The target is an HPt domain-containing protein from Sphingobacteriaceae: MISTSLDSLNKKKHFNTDRMFRYLGQDIETAKEILNMVLIELEVSLKTFEDYIFTNNLNGIKSTAHKLIGTSSSVGLIELSNIARKFESEPEFDPILINIYFSKIKKEVNFVVQLINNFLRYPSFS

The starting design is a 64-residue minibinder: MTFRELRRELLKLMLRIMIGAEDLDTFDRVHRKFLAVGMAPESEENYRWMEKLFKEMEEEEARM

This is the structural model for those sequences.
Amino acid sequence: MISTSLDSLNKKKHFNTDRMFRYLGQDIETAKEILNMVLIELEVSLKTFEDYIFTNNLNGIKSTAHKLIGTSSSVGLIELSNIARKFESEPEFDPILINIYFSKIKKEVNFVVQLINNFLRYPSFS
Amino acid sequence: MTFRELRRELLKLMLRIMIGAEDLDTFDRVHRKFLAVGMAPESEENYRWMEKLFKEMEEEEARM
């Protein structure tokens, strides 16, 4: 009995739309339009991180992480927001840590893109 | 325009500004308003507020 609740909570840490869509009143069309824009932003963010890491632009990395925190938390991508927050707040950058955090971001983005695409095909508010 | 339609177009405009913002102060300011619009219950007061905000956001986007 408890395992179903734990599975539900675990999925919600990756993609949780409850807060954003509570007031949309099951407006699926608005949800789809917002999430499609977020998919584009996620792809752009990965490319932007890659370019800033390649050019050693630390301010660019932090700025991109800051924006990712805002956009991901707005649509319930909680784990992605948490990873980006840690990336932004690290007081000292080194190449090893930068690559570890970027790898974590890539992995989580790839995962949530699958969850968002599934939502776009089979929309359901919980 | 209905409340739902206005909110949808406003949310899309603000998200477009957030994605394109180079300045983090601009991003943060628009992000806070984005969240407020998404949570706003339907009312005539909120409709008028969102109409005013839509004009402000159009001007913001034009300056980018």

The site is mostly helical. On one side, the target offers acidic D27 in a loop, T30 and acidic E33, with Y23 and L24 nearby. Nonpolar I34, M37 and V38 follow, then E41. Another helical stretch presents S63, H66, K67, G70, T71 and S74. The binder meets this surface with two helices, and each step makes a mutation in the running best binder. The structures and binding effects described here, however plausible, are computed predictions and have not been measured.

## Step 1: D28E

Q: Binder D28, in the second helix, rests against target H66 and hydrogen-bonds to it. How would you rate D28E as a change to binding?

A: Very harmful, most likely. The variant cannot be placed on the target with confidence, so there are no new contacts to interpret. Glutamate keeps the charge but adds a carbon, which may overshoot the histidine.

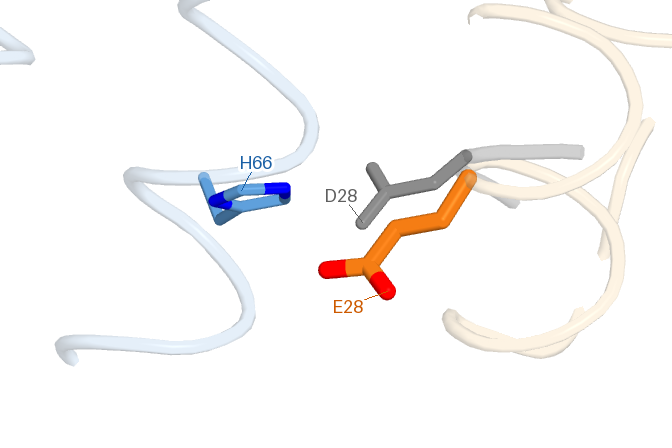
D28E beside target H66, with the old side chain in gray, the new one in orange and target residues in blue. These views use one predicted model apiece and draw its polar contacts as dashes; the text counts only contacts that most of the models share.

## Step 2: R4E

Q: Binder R4, early in the first helix, lies against target D27. Would you expect R4E to destabilise the complex?

A: Yes, a large destabilisation is predicted. E4 finds no lasting partner, and binder R8 loses its bonds to target D27 and T30. Placing a negative charge near the aspartate probably repels this end of the helix.

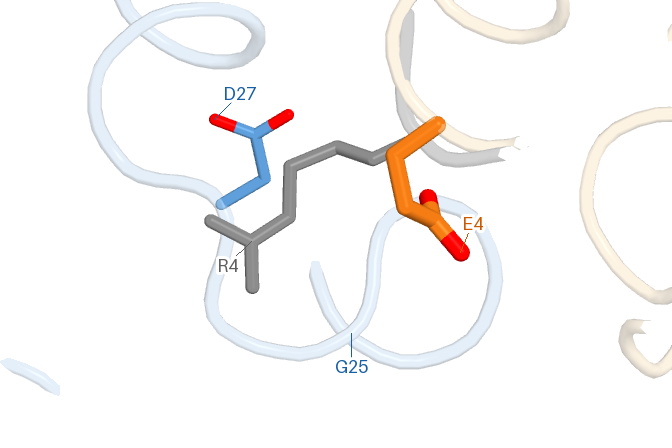
R4E with target G25 and D27.

## Step 3: L15I

Q: Binder L15, in the first helix, nestles against target I34 and M37. How would you describe the impact of L15I on binding?

A: Strongly negative, most likely. I15 keeps target M37 but loses I34, although binder I19 now touches M37 too. Isoleucine is just as nonpolar, but it branches closer to the backbone, and that shape seems to fit the patch poorly.

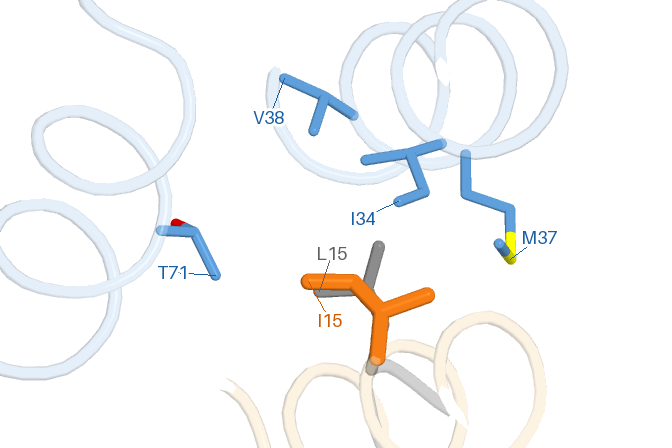
L15I with target I34, M37, V38 and T71.

## Step 4: L35F

Q: Binder L35, in the second helix, sits against target S74. Is binding enhanced by L35F?

A: No, it is predicted to be greatly diminished. F35 keeps target S74 and adds target R19, so lost contacts at this position do not explain the result. The rigid ring may be too bulky for this edge of the site.

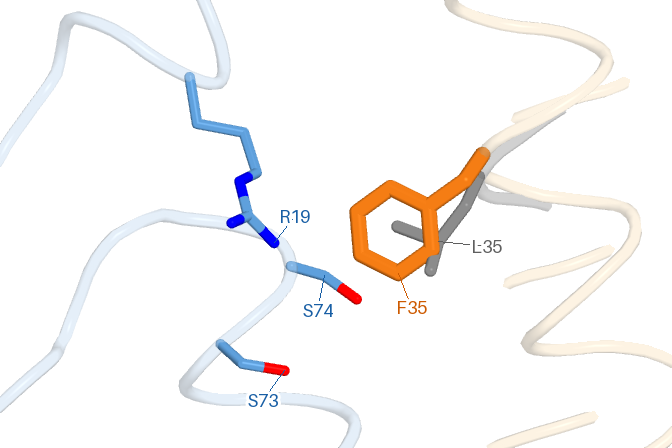
L35F with target R19, S73 and S74.

## Step 5: R8K

Q: Binder R8, in the first helix, forms a salt bridge with target D27 and both touches and hydrogen-bonds to target T30. Would R8K bind less well than the running best?

A: Yes, less well, by prediction. K8 still touches T30 but makes neither bond. Charge alone seems insufficient: arginine's broad guanidinium group can engage two partners more readily than lysine's single amine.

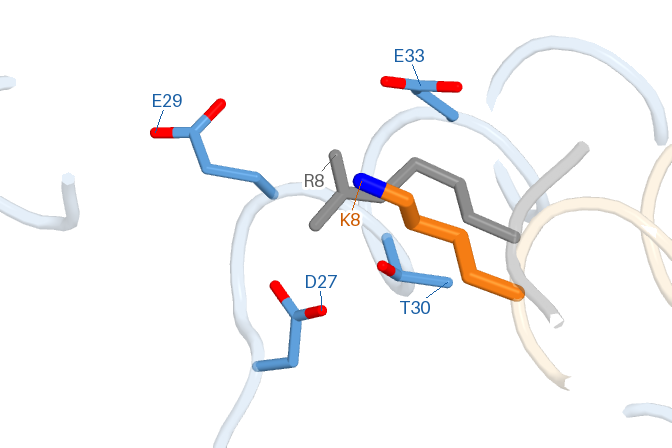
R8K with target D27, E29, T30 and E33.

## Step 6: F27N

Q: Binder F27, in the second helix, lays its ring across target K67, G70 and T71. Where does F27N land relative to the running best?

A: Below it in predicted binding. N27 only grazes target H66 and K67, and binder L24 loses its contact with K67. Glycine leaves open space on a helix surface, which a ring can cover and a short amide probably cannot.

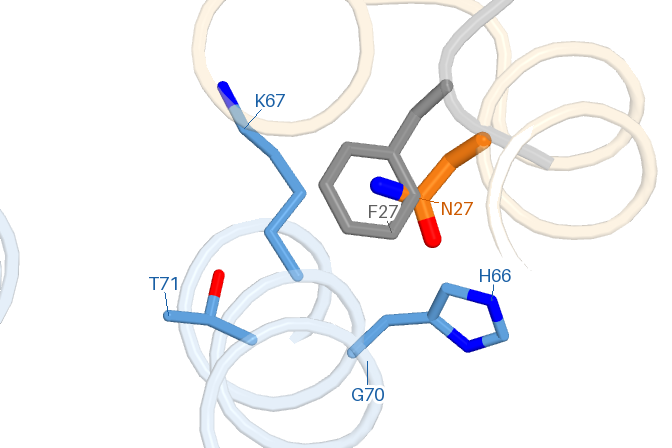
F27N with target H66, K67, G70 and T71.

## Step 7: R8E

Q: Binder R8 links target D27 and T30. How would you rate R8E as a change to binding?

A: Very harmful, most likely. The binder shifts, leaving E8 just brushing target Y23 and G25, and binder R4 leaves target D27. New contacts, including a salt bridge from binder R16 to target E33, do not compensate. The reversed charge is presumably unwelcome among the target's acidic residues.

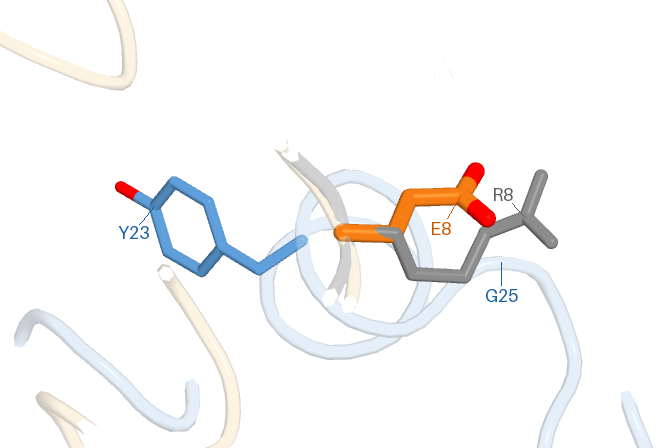
R8E with target Y23 and G25, the old binder superimposed on the new pose.

## Step 8: R4H

Q: Binder R4 leans on target D27. Would you expect R4H to destabilise the complex?

A: Yes, the complex is likely much less stable. H4 makes no consistent contact with the target. Histidine is shorter than arginine and mostly uncharged at neutral pH, so it probably offers the aspartate little attraction.

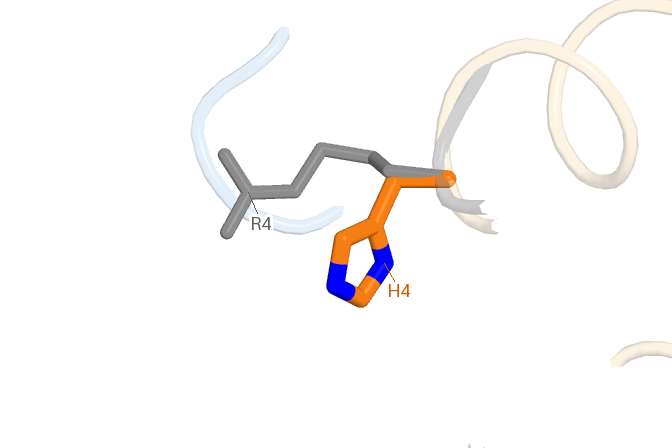
R4H with the old binder superimposed on the new pose and no target residue near enough to draw.

## Step 9: L15T

Q: Binder L15 covers target I34 and M37. How would you describe the impact of L15T on binding?

A: Strongly negative, most likely. Like isoleucine, T15 retains M37 and loses I34. Both replacements branch at the first side-chain carbon, and only threonine is polar, so shape looks like the shared problem.

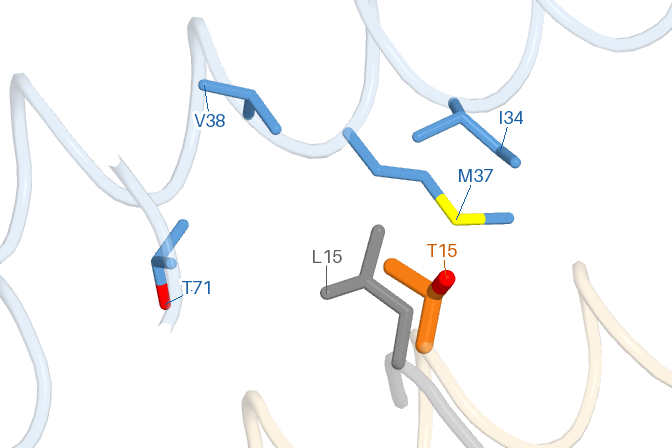
L15T with target I34, M37, V38 and T71.

## Step 10: R7V

Q: Binder R7, in the first helix, only skims target Y23 and L24. Is binding enhanced by R7V?

A: No, a large loss is predicted. V7 still grazes target Y23, and binder L11 replaces binder M39 against that tyrosine, while binder R4 loses target D27. The arginine's own slight contacts explain little, but its charge may help near the acidic loop.

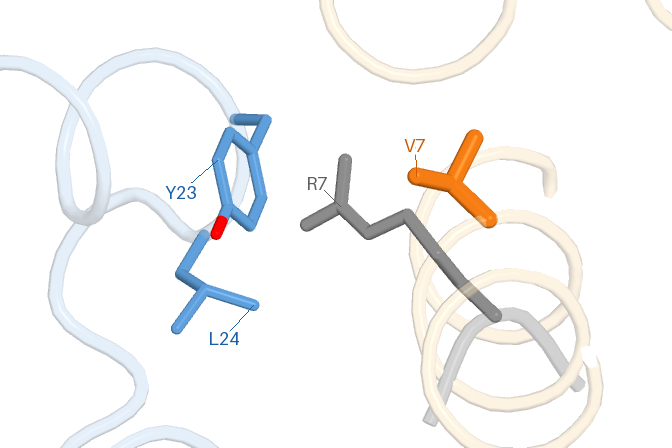
R7V with target Y23 and L24.

## Step 11: F34M

Q: Binder F34, in the second helix, makes only glancing contact with target S74. Would F34M bind less well than the running best?

A: Yes, far less well, according to the prediction. M34 touches S74 just as lightly, yet binder R8 loses its bonds to target D27 and T30. The ring may support the binder's helix arrangement, an indirect role that its target contacts would not reveal.

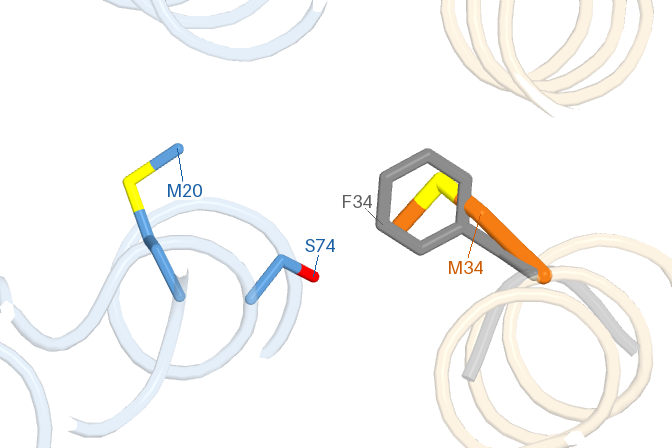
F34M with target M20 and S74.

## Step 12: F27Y

Q: Binder F27 spans target K67, G70 and T71. Where does F27Y land relative to the running best?

A: Above it in predicted binding, so F27Y is carried forward. Y27 still lies on K67 and G70, and adds hydrogen bonds to the backbone of K67 and T71 and to the T71 side chain. Binder M18 also gains a backbone hydrogen bond to target K67, and binder R16 reaches target M37. Tyrosine probably succeeds by keeping the ring that asparagine lacked while placing a hydroxyl among polar partners.

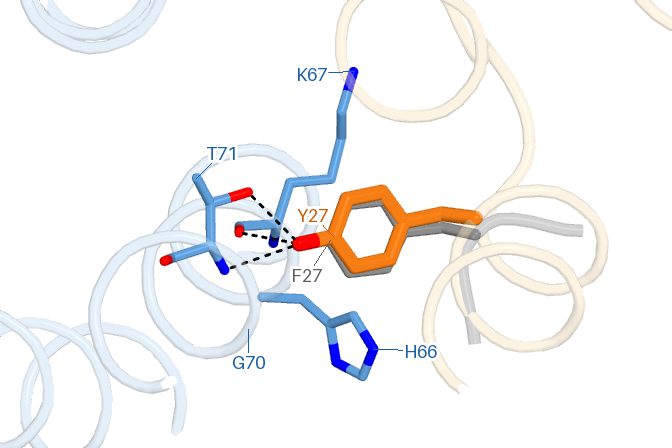
F27Y with target H66, K67, G70 and T71.

## Step 13: R8P

Q: In the new running best, binder R8 bonds to target D27 and T30 and also touches target E33. How would you rate R8P as a change to binding?

A: Very harmful, most likely. P8 has no stable target contact, and binder R4 and M39 lose target D27 and Y23, respectively. Proline cannot make arginine's bonds and, lacking a backbone NH, may also distort the helix.

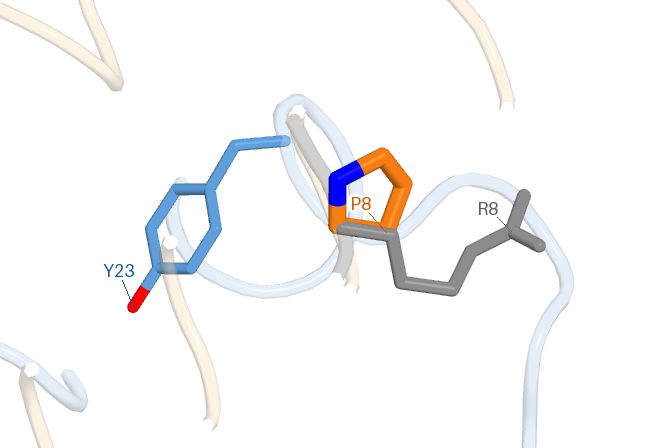
R8P with target Y23, the old binder superimposed on the new pose.

## Step 14: R4Q

Q: Binder R4 still rests on target D27. Would you expect R4Q to destabilise the complex?

A: Yes, it is likely destabilised by a wide margin. Q4 hardly reaches D27. Glutamine is fairly long and can hydrogen-bond, but it is neutral, which again suggests that positive charge matters here.

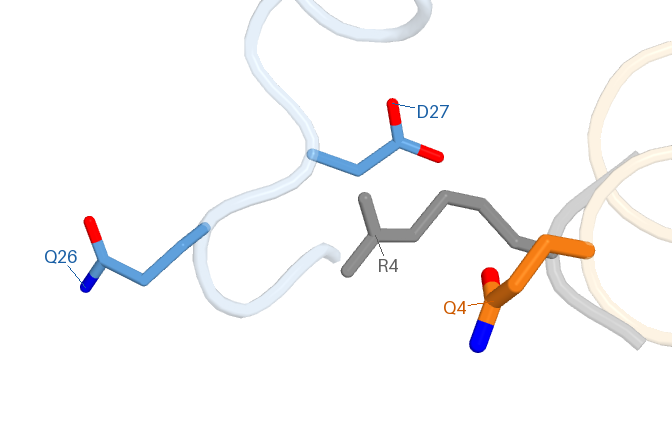
R4Q with target Q26 and D27.

## Step 15: R4K

Q: Starting again from binder R4 against target D27, how would you describe the impact of R4K on binding?

A: Negligible, most likely, and the running best keeps R4. K4 only brushes target D27 and T30, yet it fares far better than the other replacements. Attraction between charges works without close contact, so charge probably counts for more here than a snug fit.

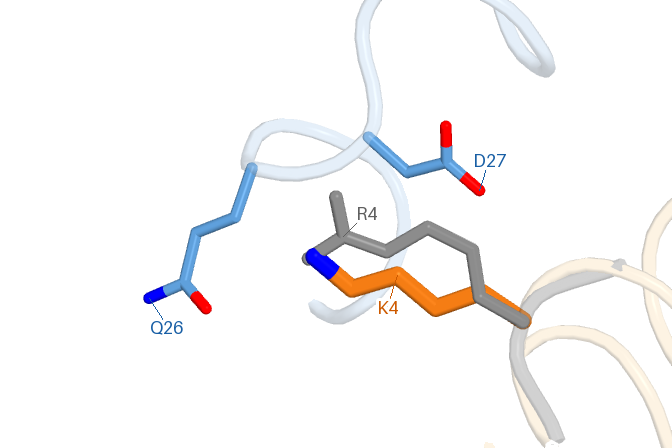
R4K with target Q26 and D27.

## Step 16: R16S

Q: Binder R16, in the first helix, lies against target M37. Is binding enhanced by R16S?

A: No, predicted binding is essentially unaltered, and R16 stays. S16 scarcely touches M37. The arginine's contact appears dispensable, perhaps because binder K12 and L15 already cover that methionine.

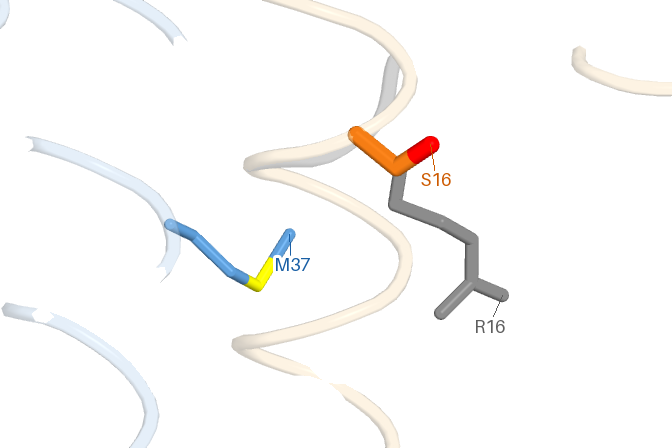
R16S with target M37.

## Step 17: R7W

Q: In the running best, binder R7 rests against target L24. Would R7W bind less well?

A: Yes, it is predicted to bind far less well. W7 keeps the contact with target L24, but binder R4 loses target D27, as it did with valine. Small and large nonpolar replacements both fare badly, suggesting a need for arginine's charge or flexibility.

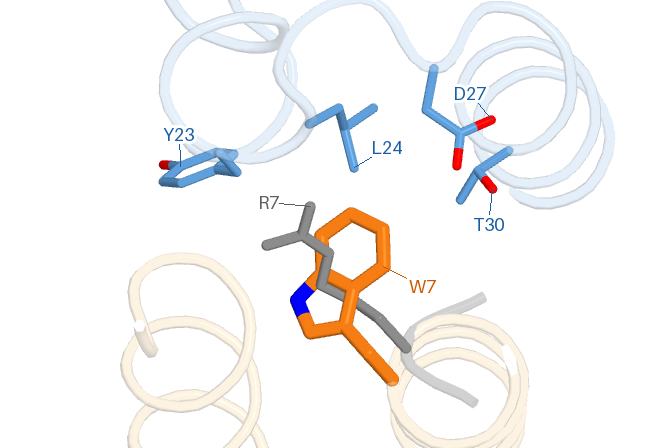
R7W with target Y23, L24, D27 and T30.

## Step 18: I19F

Q: Binder I19, at the end of the first helix, touches target E41 and makes a backbone hydrogen bond to target K67. Where does I19F land relative to the running best?

A: Above it in predicted binding, and I19F is carried forward. F19 keeps both interactions and adds target M37 and T71. Binder L11 now meets target I34, while binder R16 leaves M37. The larger ring probably fills space between the target helices that isoleucine left open.

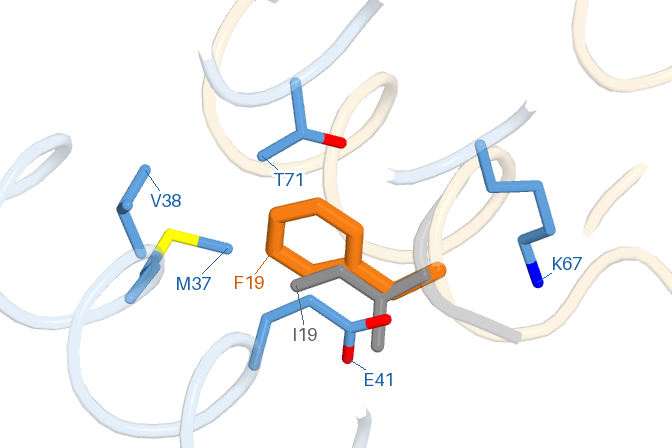
I19F with target M37, V38, E41, K67 and T71.

## Step 19: F34A

Q: Binder F34 now lightly touches target Y23, I34 and S74. How would you rate F34A as a change to binding?

A: Harmful, most likely. A34 has no lasting target contact, and binder Y27 and H31 each lose an interaction with target G70, although binder R7 gains a salt bridge to target D27. As with methionine, the effects appear elsewhere, consistent with the ring supporting other interface residues.

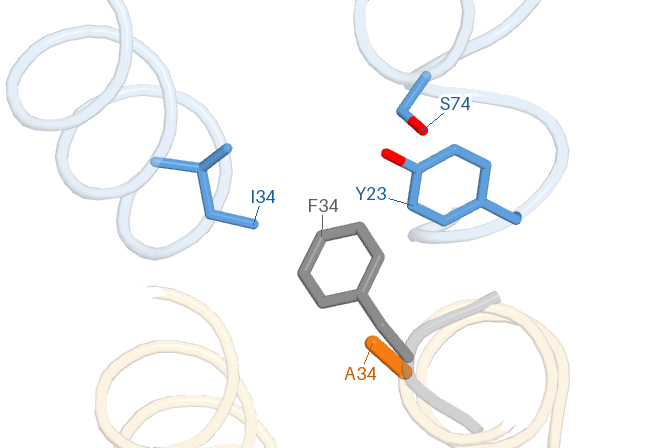
F34A with target Y23, I34 and S74.

## What the target wants

The best design overall carries F27Y+I19F: MTFRELRRELLKLMLRIMFGAEDLDTYDRVHRKFLAVGMAPESEENYRWMEKLFKEMEEEEARM

Its interface is modelled with confidence, and it is predicted to bind far better than the starting design.

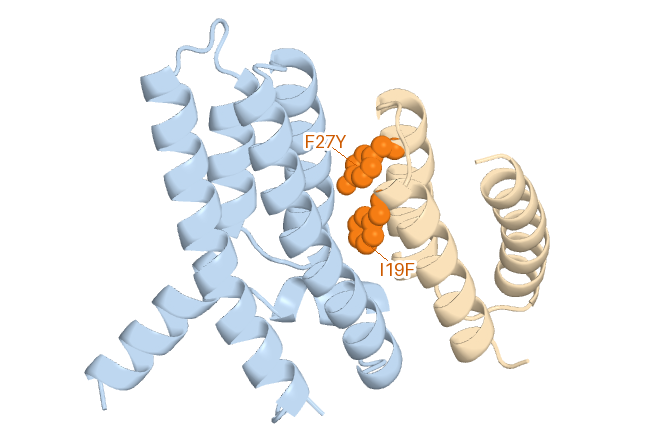
The final complex, with the target in pale blue, the binder in pale orange and the side chains that differ from the start as orange spheres.

Near target D27 and T30, the predictions favor positive charge on the binder: arginine at 8 for its two bonds, arginine or lysine at 4, and the existing arginine at 7. Over target I34 and M37, they favor leucine at binder position 15, with phenylalanine at 19 reaching across to target T71. Along target H66 to T71, they favor tyrosine at binder position 27 and the short aspartate at 28. Binder F34 and L35 are best kept, whereas position 16 tolerates serine.

Binder K12, L24 and H31 also carry modelled contacts, with target E33, S63 to K67, and G70 and S74, respectively, but were never varied. Binder E9 remains near the like-charged target E33, and many poorer variants lose that pairing, so its absence alone is no sign of improvement.

The predictions argue against acidic or neutral residues at binder positions 4 and 8, nonpolar replacements at 7, branching next to the backbone at 15, a longer acid at 28, a ring at 35, and giving up the rings at 27 or 34.